# Editing a minibinder against a bacterial cohesin domain-containing protein

The target is a cohesin domain-containing protein from bacteria.

Target sequence: MKTFRHLIILVPILLMFSCDNEIPEEDVFDNPLDEEEVPYETPALTFYPIEIETNAGGSFPVEVFVLGVENMSGSYVRFSFDKARLQVVSVNVGSFFTDAEQAPVFISEVDGTNGLIDINTSFLGSDSVSVSGTGSLAEIVFTALSAGNSTLSFDDASELVDKDDQTIEIKGFGEGLISAN

Starting binder sequence: PSDEELVDAAVEYHRRYPGVIRPVRVQGEPYLIFVLRRDGELVRAYLRDPGETRRAMFHLTVEYVADLLRQ

Backbone model:
């Protein structure tokens, strides 16, 4: 995977937009991983930033991104992390769902013993609620417990569904790289 | 599959693998949960808003489902 800017940049950009207010909405909801510029067939799952450099003991956010999905009404994401090197601090719903007319049900589960995270998101109720495009499904904050490299990897059991609970084929999976010094 | 097909599948699954269909709370809101087991480790569940006609599948751990059912 190529080196990307840390997820911290996304947080400062959002805060600077809120504080600056010079160009409202610009880049606040824009996706840095437009589907026409990614190396994956879409729809795909990936991590953003794809590569992160941090210090041992440091905390850093990583986002799970969906790329180029249409009419998604629910998602199940499972991915692995190096349990010896990373500890999960939090898991929060991503901004991909802010365009929807209702908040989704969001359920995250962390298995620190096996280094697994399960994230379920779905709209309930209305037949027409779905989201299309590219964006963040979830934000995970990790702490790097020790120096070294580790990989974030999606499980192929991950599943996207449309409003009829029909599977949307995932055509690509990116990996995440965490380098702690 | 249609909502009716998913409900029928859940009912048939629960006949073979006894589970529960009952109200639970998720994020403070009441839902009905339909539980399917998959190889004992991964549980697919259907959550339904009692005032709505649609359900969604969830891939939940056995422990999380057990916690919901102990509410």
């Amino acid at each position: 995977m190529k080196t990307f800017r840390h997820l911290i940049i996304l947080v400062p950009i959002l805060l600077m937009f809120s504080c600056d207010n010079e160009i409202p909405e610009e880049d606040v909801f824009d996706n840095p991983l437009d589907e026409e510029e990614v190396p994956y067939e879409t729809p795909a799952l990936t991590f953003y930033p794809i590569e992160i450099e941090t210090n041992a003991g440091g905390s850093f956010p990583v986002e799970v991104f969906v790329l180029g999905v249409e009419n998604m009404s629910g998602s199940y994401v499972r991915f692995s992390f190096d349990k010896a090197r990373l500890q999960v601090v939090s898991v929060n719903v991503g901004s991909f769902f802010t365009d929807a007319e209702q908040a989704p049900v969001f359920i995250s589960e962390v298995d620190g013993t096996n280094g697994l995270i399960d994230i379920n998101t779905s709209f309930l109720g209305s037949d027409s609620v779905s989201v299309s495009g590219t964006g963040s499904l979830a934000e995970i904050v990790f702490t790097a417990l020790s120096a070294g490299n580790s990989t974030l990897s999606f499980d192929d059991a991950s599943e996207l569904v449309d409003k009829d609970d029909q599977t949307i084929e995932i055509k690509g999976f990116g990996e995440g790289l965490i380098s702690a010094n | 599959p249609s909502d009716e097909e998913l409900v029928d599948a859940a009912v048939e699954y629960h006949r073979r693998y006894p589970g529960v269909i009952r109200p639970v709370r998720v994020q403070g809101e009441p839902y009905l949960i339909f539980v399917l087991r998959r190889d004992g480790e991964l549980v697919r569940a259907y959550l339904r808003d009692p005032g709505e006609t649609r359900r969604a599948m969830f891939h939940l751990t056995v422990e999380y489902v057990a916690d919901l059912l102990r509410q």

Every structure described here is a computed model of binder and target together, and every outcome is a prediction drawn from those models rather than a measurement.

## The binder's third and fourth strands

Round 1 changes the binder's Leu42 to Ile. In the starting design, which serves as the baseline, this leucine sits on the third strand and makes no consistent contact with the target. The variant is less likely to bind, by the model, and is dropped. It cannot be placed reliably on the target, so its contacts offer no explanation. Isoleucine is the same size as leucine but branches nearer the backbone, which suggests that shape matters at this position.

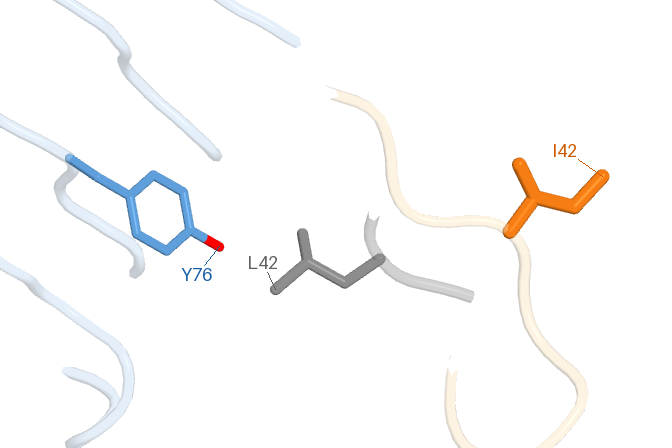
Leu42 to Ile is overlaid on the baseline pose near the target's Tyr76, with the old side chain in gray, the new one in orange and the target residue in blue. In every panel, a dashed line is a polar contact in that particular model; the description keeps to bonds found in a majority of the models.

Round 2 combines Arg55 to His, Ala56 to Pro and His59 to Thr, in and just before the binder's fourth strand. Arg55 and Ala56 only graze the target around its Leu124 and Asp165. His59 rests against the target's Tyr76, hydrogen-bonds to its Glu159 and makes a backbone hydrogen bond to its Asn120. This design underperforms the baseline in silico, and its position on the target is uncertain. Threonine may be too short to replace the histidine ring, and proline, which lacks a backbone NH, often distorts strands. Neither explanation can be singled out when the edits arrive together.

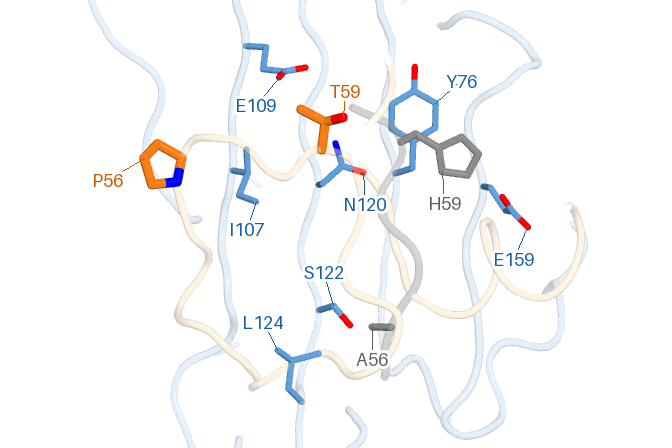
His59 to Thr and Ala56 to Pro are overlaid on the baseline pose, with target residues including Tyr76, Asn120, Leu124 and Glu159.

In round 3 the binder's edits are Pro1 to Asn, Ala56 to His and Phe58 to Leu. Pro1 has no regular partner and Ala56 only skims the surface, while Phe58 lies across the target's Val105, Ile107, Asn120 and Ser122. Weaker binding is predicted, so the baseline stands. No dependable complex emerges. Leucine may cover this stretch of target strands less fully than a flat ring does, though a bulkier residue at position 56 could also contribute.

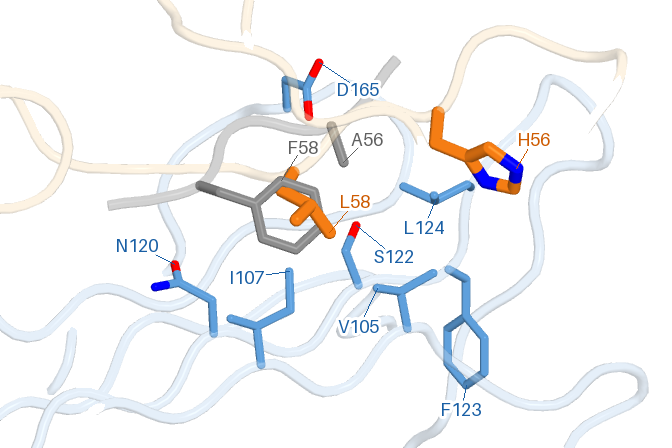
Phe58 to Leu and Ala56 to His appear with target residues including Val105, Ile107, Ser122, Leu124 and Asp165.

## The binder's loops

Round 4 changes the binder's Val26 to Ala, Gln27 to Tyr and Arg54 to Lys. Val26, on the first strand, touches the target's Ile107, and the loop residue Gln27 hydrogen-bonds to the target's backbone at Phe106. Arg54, in another loop, lies against the target's Gly125 and Lys163 and hydrogen-bonds to the latter's backbone. By the model, the variant is less likely to bind, and it is set aside. Its contacts cannot be assigned with confidence. Each edit could plausibly cost something: alanine offers less nonpolar surface, tyrosine replaces a flexible amide with a ring, and lysine keeps arginine's charge without its hydrogen-bonding geometry.

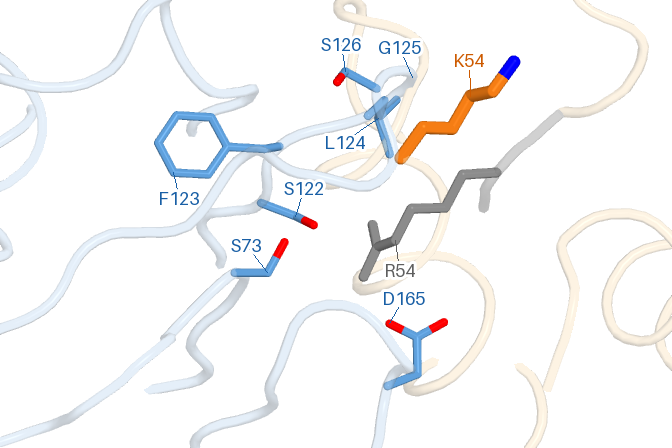
Arg54 to Lys is overlaid on the baseline pose near target residues including Leu124, Gly125, Ser126 and Asp165.

Round 5 makes one edit, Glu41 to Asp, at a binder loop position with no consistent target contact. The variant is predicted to bind far more tightly and becomes the baseline. Asp41 forms a salt bridge with the target's Arg78, and next to it the binder's Leu42 now settles against the target's Tyr76 and Arg78. Farther off, the binder's Asp49 meets the target's Leu124, while the binder's Leu60 loses touch with the target's Asn120.

Both acids carry the same charge, so the likely difference is geometry. Aspartate is one methylene shorter and less flexible, and it may hold its carboxylate where the arginine can meet it while letting the neighboring leucine approach the surface.

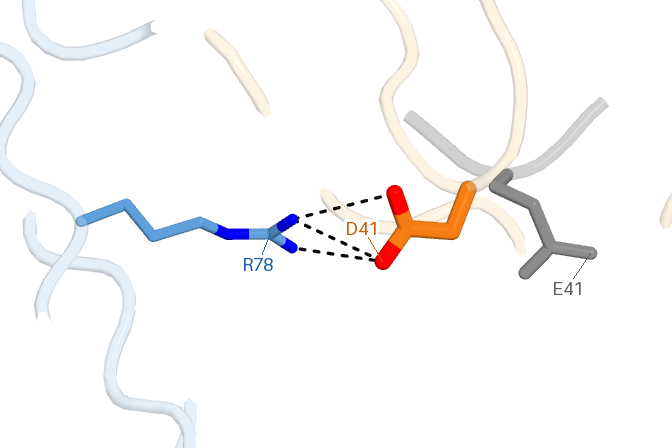
Glu41 to Asp is shown with the target's Arg78.

Round 6 changes Asp49 to Ala, trimming the binder loop residue that now touches the target's Leu124. Predicted binding is about the same, and the baseline keeps Asp49. Alanine has no lasting contact, while the binder's Glu52 picks one up with the target's Ser126. A charged side chain against a leucine probably contributes little, or the new contact may offset its loss.

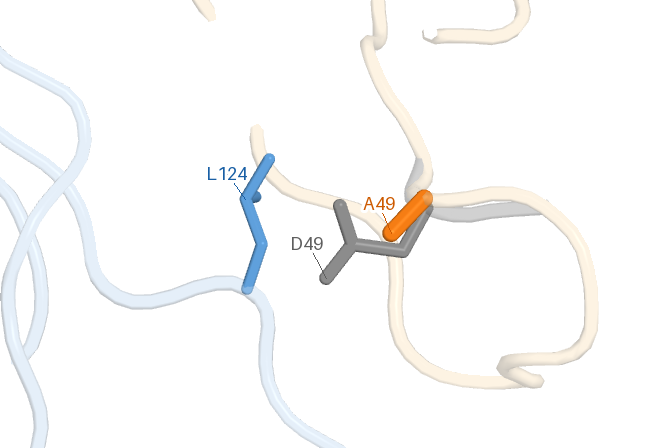
Asp49 to Ala is shown beside the target's Leu124.

## Around the target's Phe106 and Ile107

Round 7 changes the binder's Phe58 to Ser. The ring still spans the target's Val105, Ile107, Asn120 and Ser122 in the baseline. In silico, the variant underperforms by a wide margin and is discarded. The model finds no trustworthy placement for it, but this time the loss belongs to position 58 alone. A small, polar serine presumably leaves the target's valine and isoleucine uncovered, consistent with the idea that the leucine of round 3 also offers too little surface.

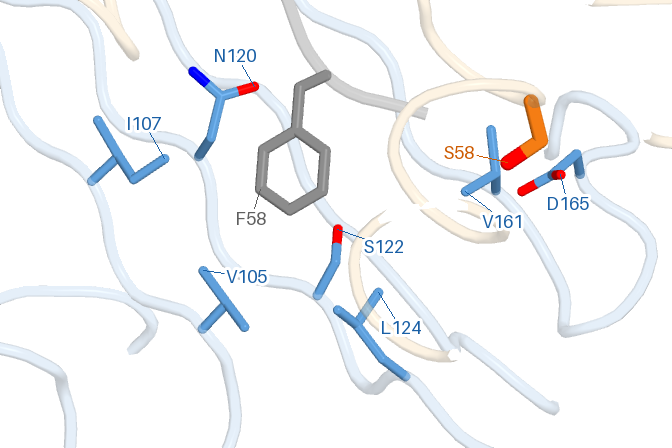
Phe58 to Ser is overlaid on the baseline pose among target residues including Val105, Ile107, Asn120 and Ser122.

Round 8 brings together Val26 to Tyr, Asp41 to Glu and Thr53 to Tyr in the binder. Val26 leans on the target's Ile107, Asp41 pairs with the target's Arg78, and Thr53 sits in a loop without a regular partner. Much weaker binding is predicted, and none of the edits is kept. The modeled complex is too uncertain to read. Undoing the edit of round 5 could account for much of the drop, so this result says little about either tyrosine.

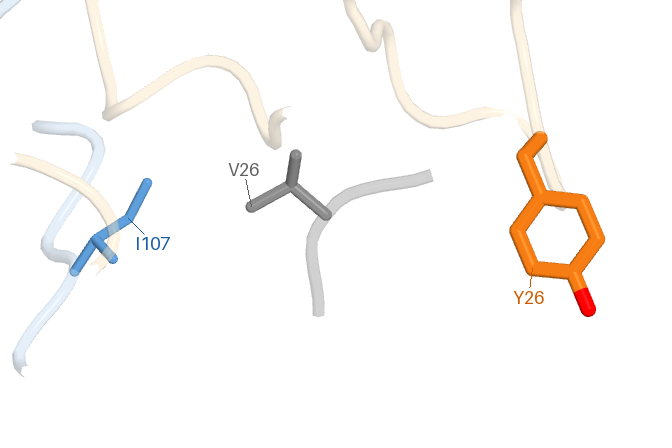
Val26 to Tyr is overlaid on the baseline pose next to the target's Ile107.

Round 9 changes Tyr64 to His on the binder's second helix, where the tyrosine lies against the target's Ile107 and Glu109. The model rates this variant less likely to bind, so Tyr64 stays. Histidine still touches the target's Glu109 and adds a hydrogen bond to it, but no longer reaches its Ile107. The binder's Leu60 also leaves that isoleucine, and the binder's Gln27 loses its bond to the target's Phe106 backbone. The larger ring seems to support a cluster of interactions whose loss a new hydrogen bond does not repay.

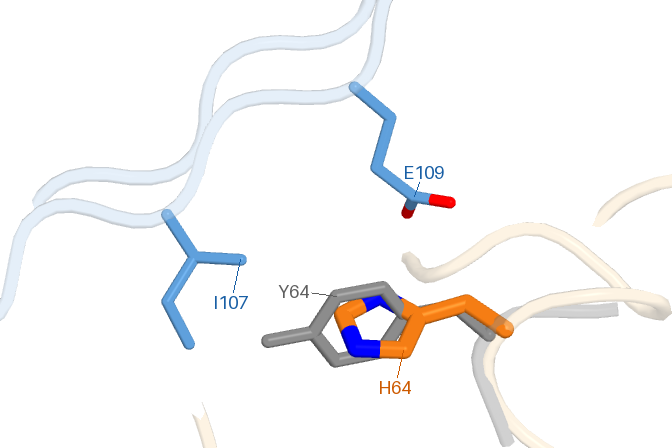
Tyr64 to His is shown with the target's Ile107 and Glu109.

Round 10 changes the binder's Gln27 to Asn, Leu36 to Glu and Glu52 to Gln. Gln27 hydrogen-bonds to the target's Phe106 backbone, Leu36 on the second strand has no consistent target contact, and Glu52 touches the target's Gly125. The combination outperforms the baseline in silico, and all three edits carry forward. Asn27 keeps the hydrogen bond, while neither Glu36 nor Gln52 engages the target steadily. A shorter amide may make the same bond with less flexibility to give up, but the contacts show no obvious gain, and this round cannot apportion the credit.

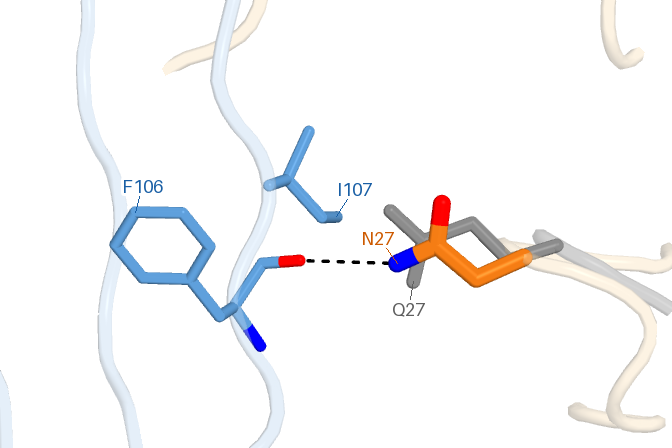
Gln27 to Asn is shown with the target's Phe106 and Ile107.

Round 11 applies Phe58 to Ser to the new baseline, in which the binder's ring touches the target's Leu124 as well as its Val105, Ile107, Asn120 and Ser122. The variant is far less likely to bind, by the model, and Phe58 is retained. As before, no reliable arrangement is found. The same result in two backgrounds strengthens the inference that covering this largely nonpolar patch is central to the interface.

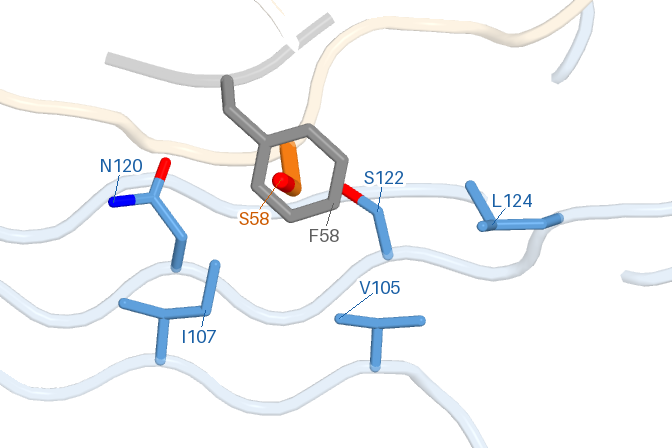
Phe58 to Ser is overlaid on the baseline pose with the target's Val105, Ile107, Asn120, Ser122 and Leu124.

## Across the target's strands

Round 12 changes the binder's Leu42 to Gln, His59 to Asn and Thr61 to Tyr. Leu42 rests on the target's Tyr76 and Arg78, and His59 engages the target's Tyr76, Asn120 and Glu159. Thr61 sits against the target's Glu109, hydrogen-bonding to it through both backbone and side chain. This design is predicted to bind much more weakly and is dropped. Where it would sit is unclear. Both residues touching the target's Tyr76 become amides, and tyrosine is unlikely to put its hydroxyl where threonine does, so several losses may add up.

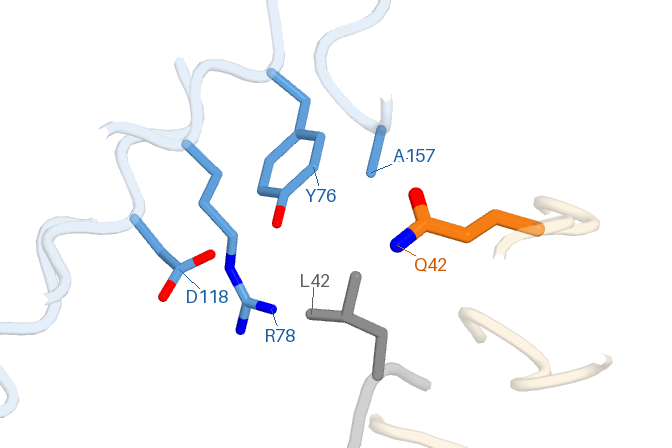
Leu42 to Gln is overlaid on the baseline pose with the target's Tyr76, Arg78, Asp118 and Ala157.

The binder's edits in round 13 are Asn27 to Phe, Asp41 to Gln and Leu60 to Phe. The old residues meet the target's Phe106 backbone, Arg78 and Ile107, respectively. The variant underperforms heavily in silico, leaving the baseline unchanged. Without a credible complex, only chemistry suggests why. Phenylalanine at position 27 cannot make a side-chain hydrogen bond like asparagine's, neutral glutamine cannot form a salt bridge, and a ring at position 60 might crowd its neighbors.

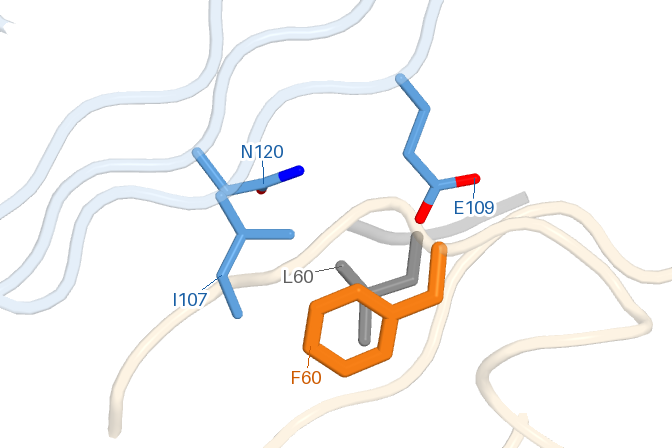
Leu60 to Phe is shown with the target's Ile107, Glu109 and Asn120.

Round 14 combines Leu47 to Met, Phe58 to Ala and Leu60 to Val. The binder's Leu47, on the third strand, brushes the target's Ile107 and Leu124. Its Phe58 covers the patch that includes both, and its Leu60 touches the same isoleucine. By the model, binding is far less likely, and the edits are rejected. No well-defined placement results. Losing the ring is the leading suspect, given the serine variants, although the other two edits are not tested separately.

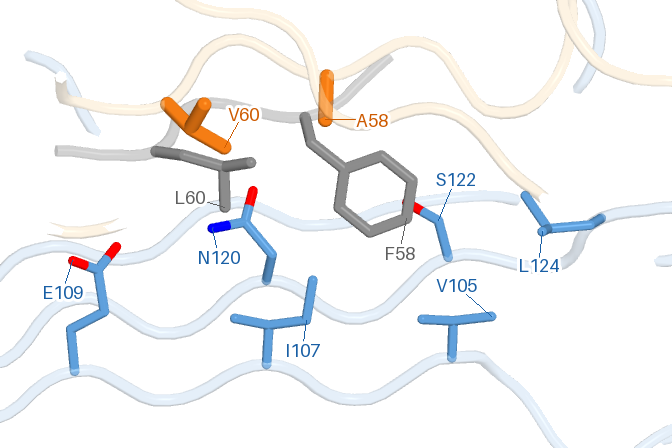
Phe58 to Ala and Leu60 to Val are overlaid on the baseline pose with target residues including Val105, Ile107, Asn120 and Leu124.

Round 15 changes the binder's Asn27 to Gln, restoring the starting residue at the position that bonds to the target's Phe106 backbone. Predicted binding is much weaker, so Asn27 stays. Glutamine still makes that bond, but the binder's Leu42 loses contact with the target's Arg78, and the binder's Met57 loses a backbone hydrogen bond to the target's Asp165. The longer side chain may keep its bond only by shifting how the binder sits. This single edit shows that the model prefers asparagine in the present background, and it suggests that Asn27 contributes to the gain in round 10.

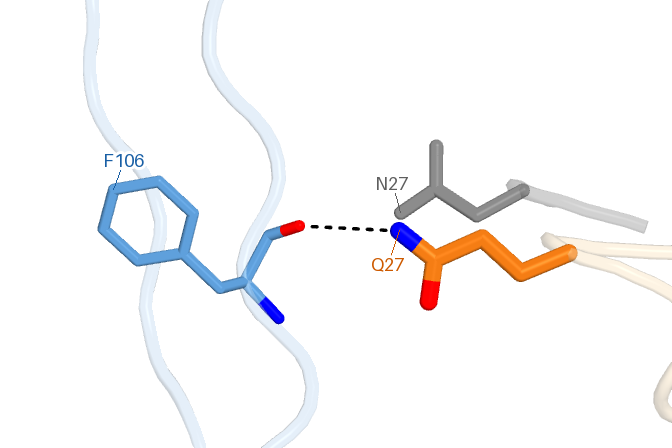
Asn27 to Gln is shown with the target's Phe106.

Round 16 changes the binder's Leu42 to Tyr, where leucine lies against the target's Tyr76 and Arg78. The variant underperforms in silico and is not kept. Tyrosine touches the target's Arg78 and Asp118 and hydrogen-bonds to the latter, but gives up the contact with its Tyr76. The binder's Arg54 gains a hydrogen bond to the target's Ser73 and a contact with its Lys163. Meanwhile, the binder's Asp41 loses its salt bridge, and its Met57 no longer rests against the target's Asp165. As with isoleucine in round 1, shape is the likely issue: the larger ring may disturb the neighboring charge pair at a cost the new contacts do not cover.

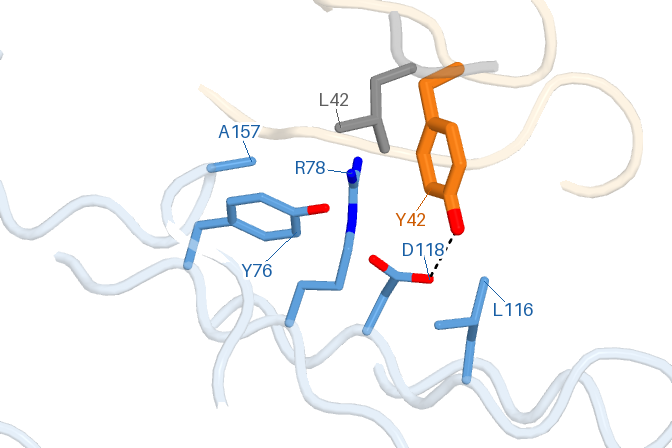
Leu42 to Tyr is shown with the target's Tyr76, Arg78, Leu116, Asp118 and Ala157.

## The whole interface

The best design is the baseline set in round 10, carrying Gln27 to Asn, Leu36 to Glu, Glu41 to Asp and Glu52 to Gln. It is predicted to bind far more tightly than the starting design, and its interface is modeled with confidence.

Final binder sequence: PSDEELVDAAVEYHRRYPGVIRPVRVNGEPYLIFVERRDGDLVRAYLRDPGQTRRAMFHLTVEYVADLLRQ

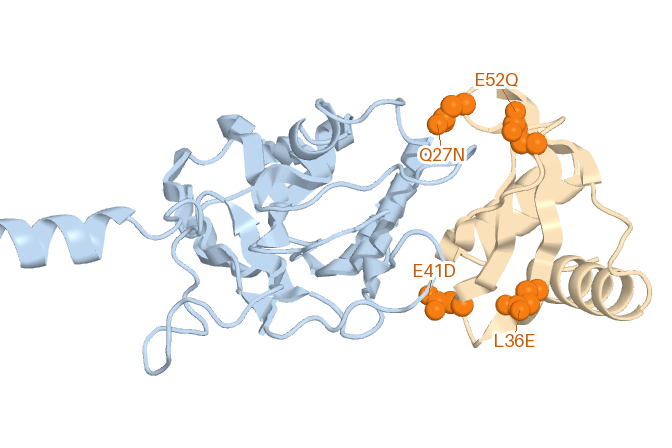
The final complex shows the target in pale blue and the binder in pale orange, with side chains that differ from the start as orange spheres.

The predictions favor a binder that covers the target's Val105, Ile107 and Leu124 with nonpolar and aromatic side chains. The binder's Phe58 is central, surrounded by Val26, Tyr31, Ala56, Leu60 and Tyr64. Along its fourth strand, Met57 hydrogen-bonds to the target's Asp165, His59 to the target's Asn120 and Glu159, and Thr61 to the target's Glu109, though no single edit tests these three positions.

Around that core, the model prefers short, well-placed side chains on the binder: aspartate at 41 for the target's Arg78, asparagine at 27 for the target's Phe106 backbone, and leucine at 42 against the target's Tyr76 and Arg78. The binder's Asp49 appears dispensable, and the separate effects of its Glu36 and Gln52 are unknown. The predictions argue against shrinking the rings at binder positions 58 and 64, lengthening the side chains at 27 and 41, and accepting a new hydrogen bond at the expense of existing packing or the salt bridge.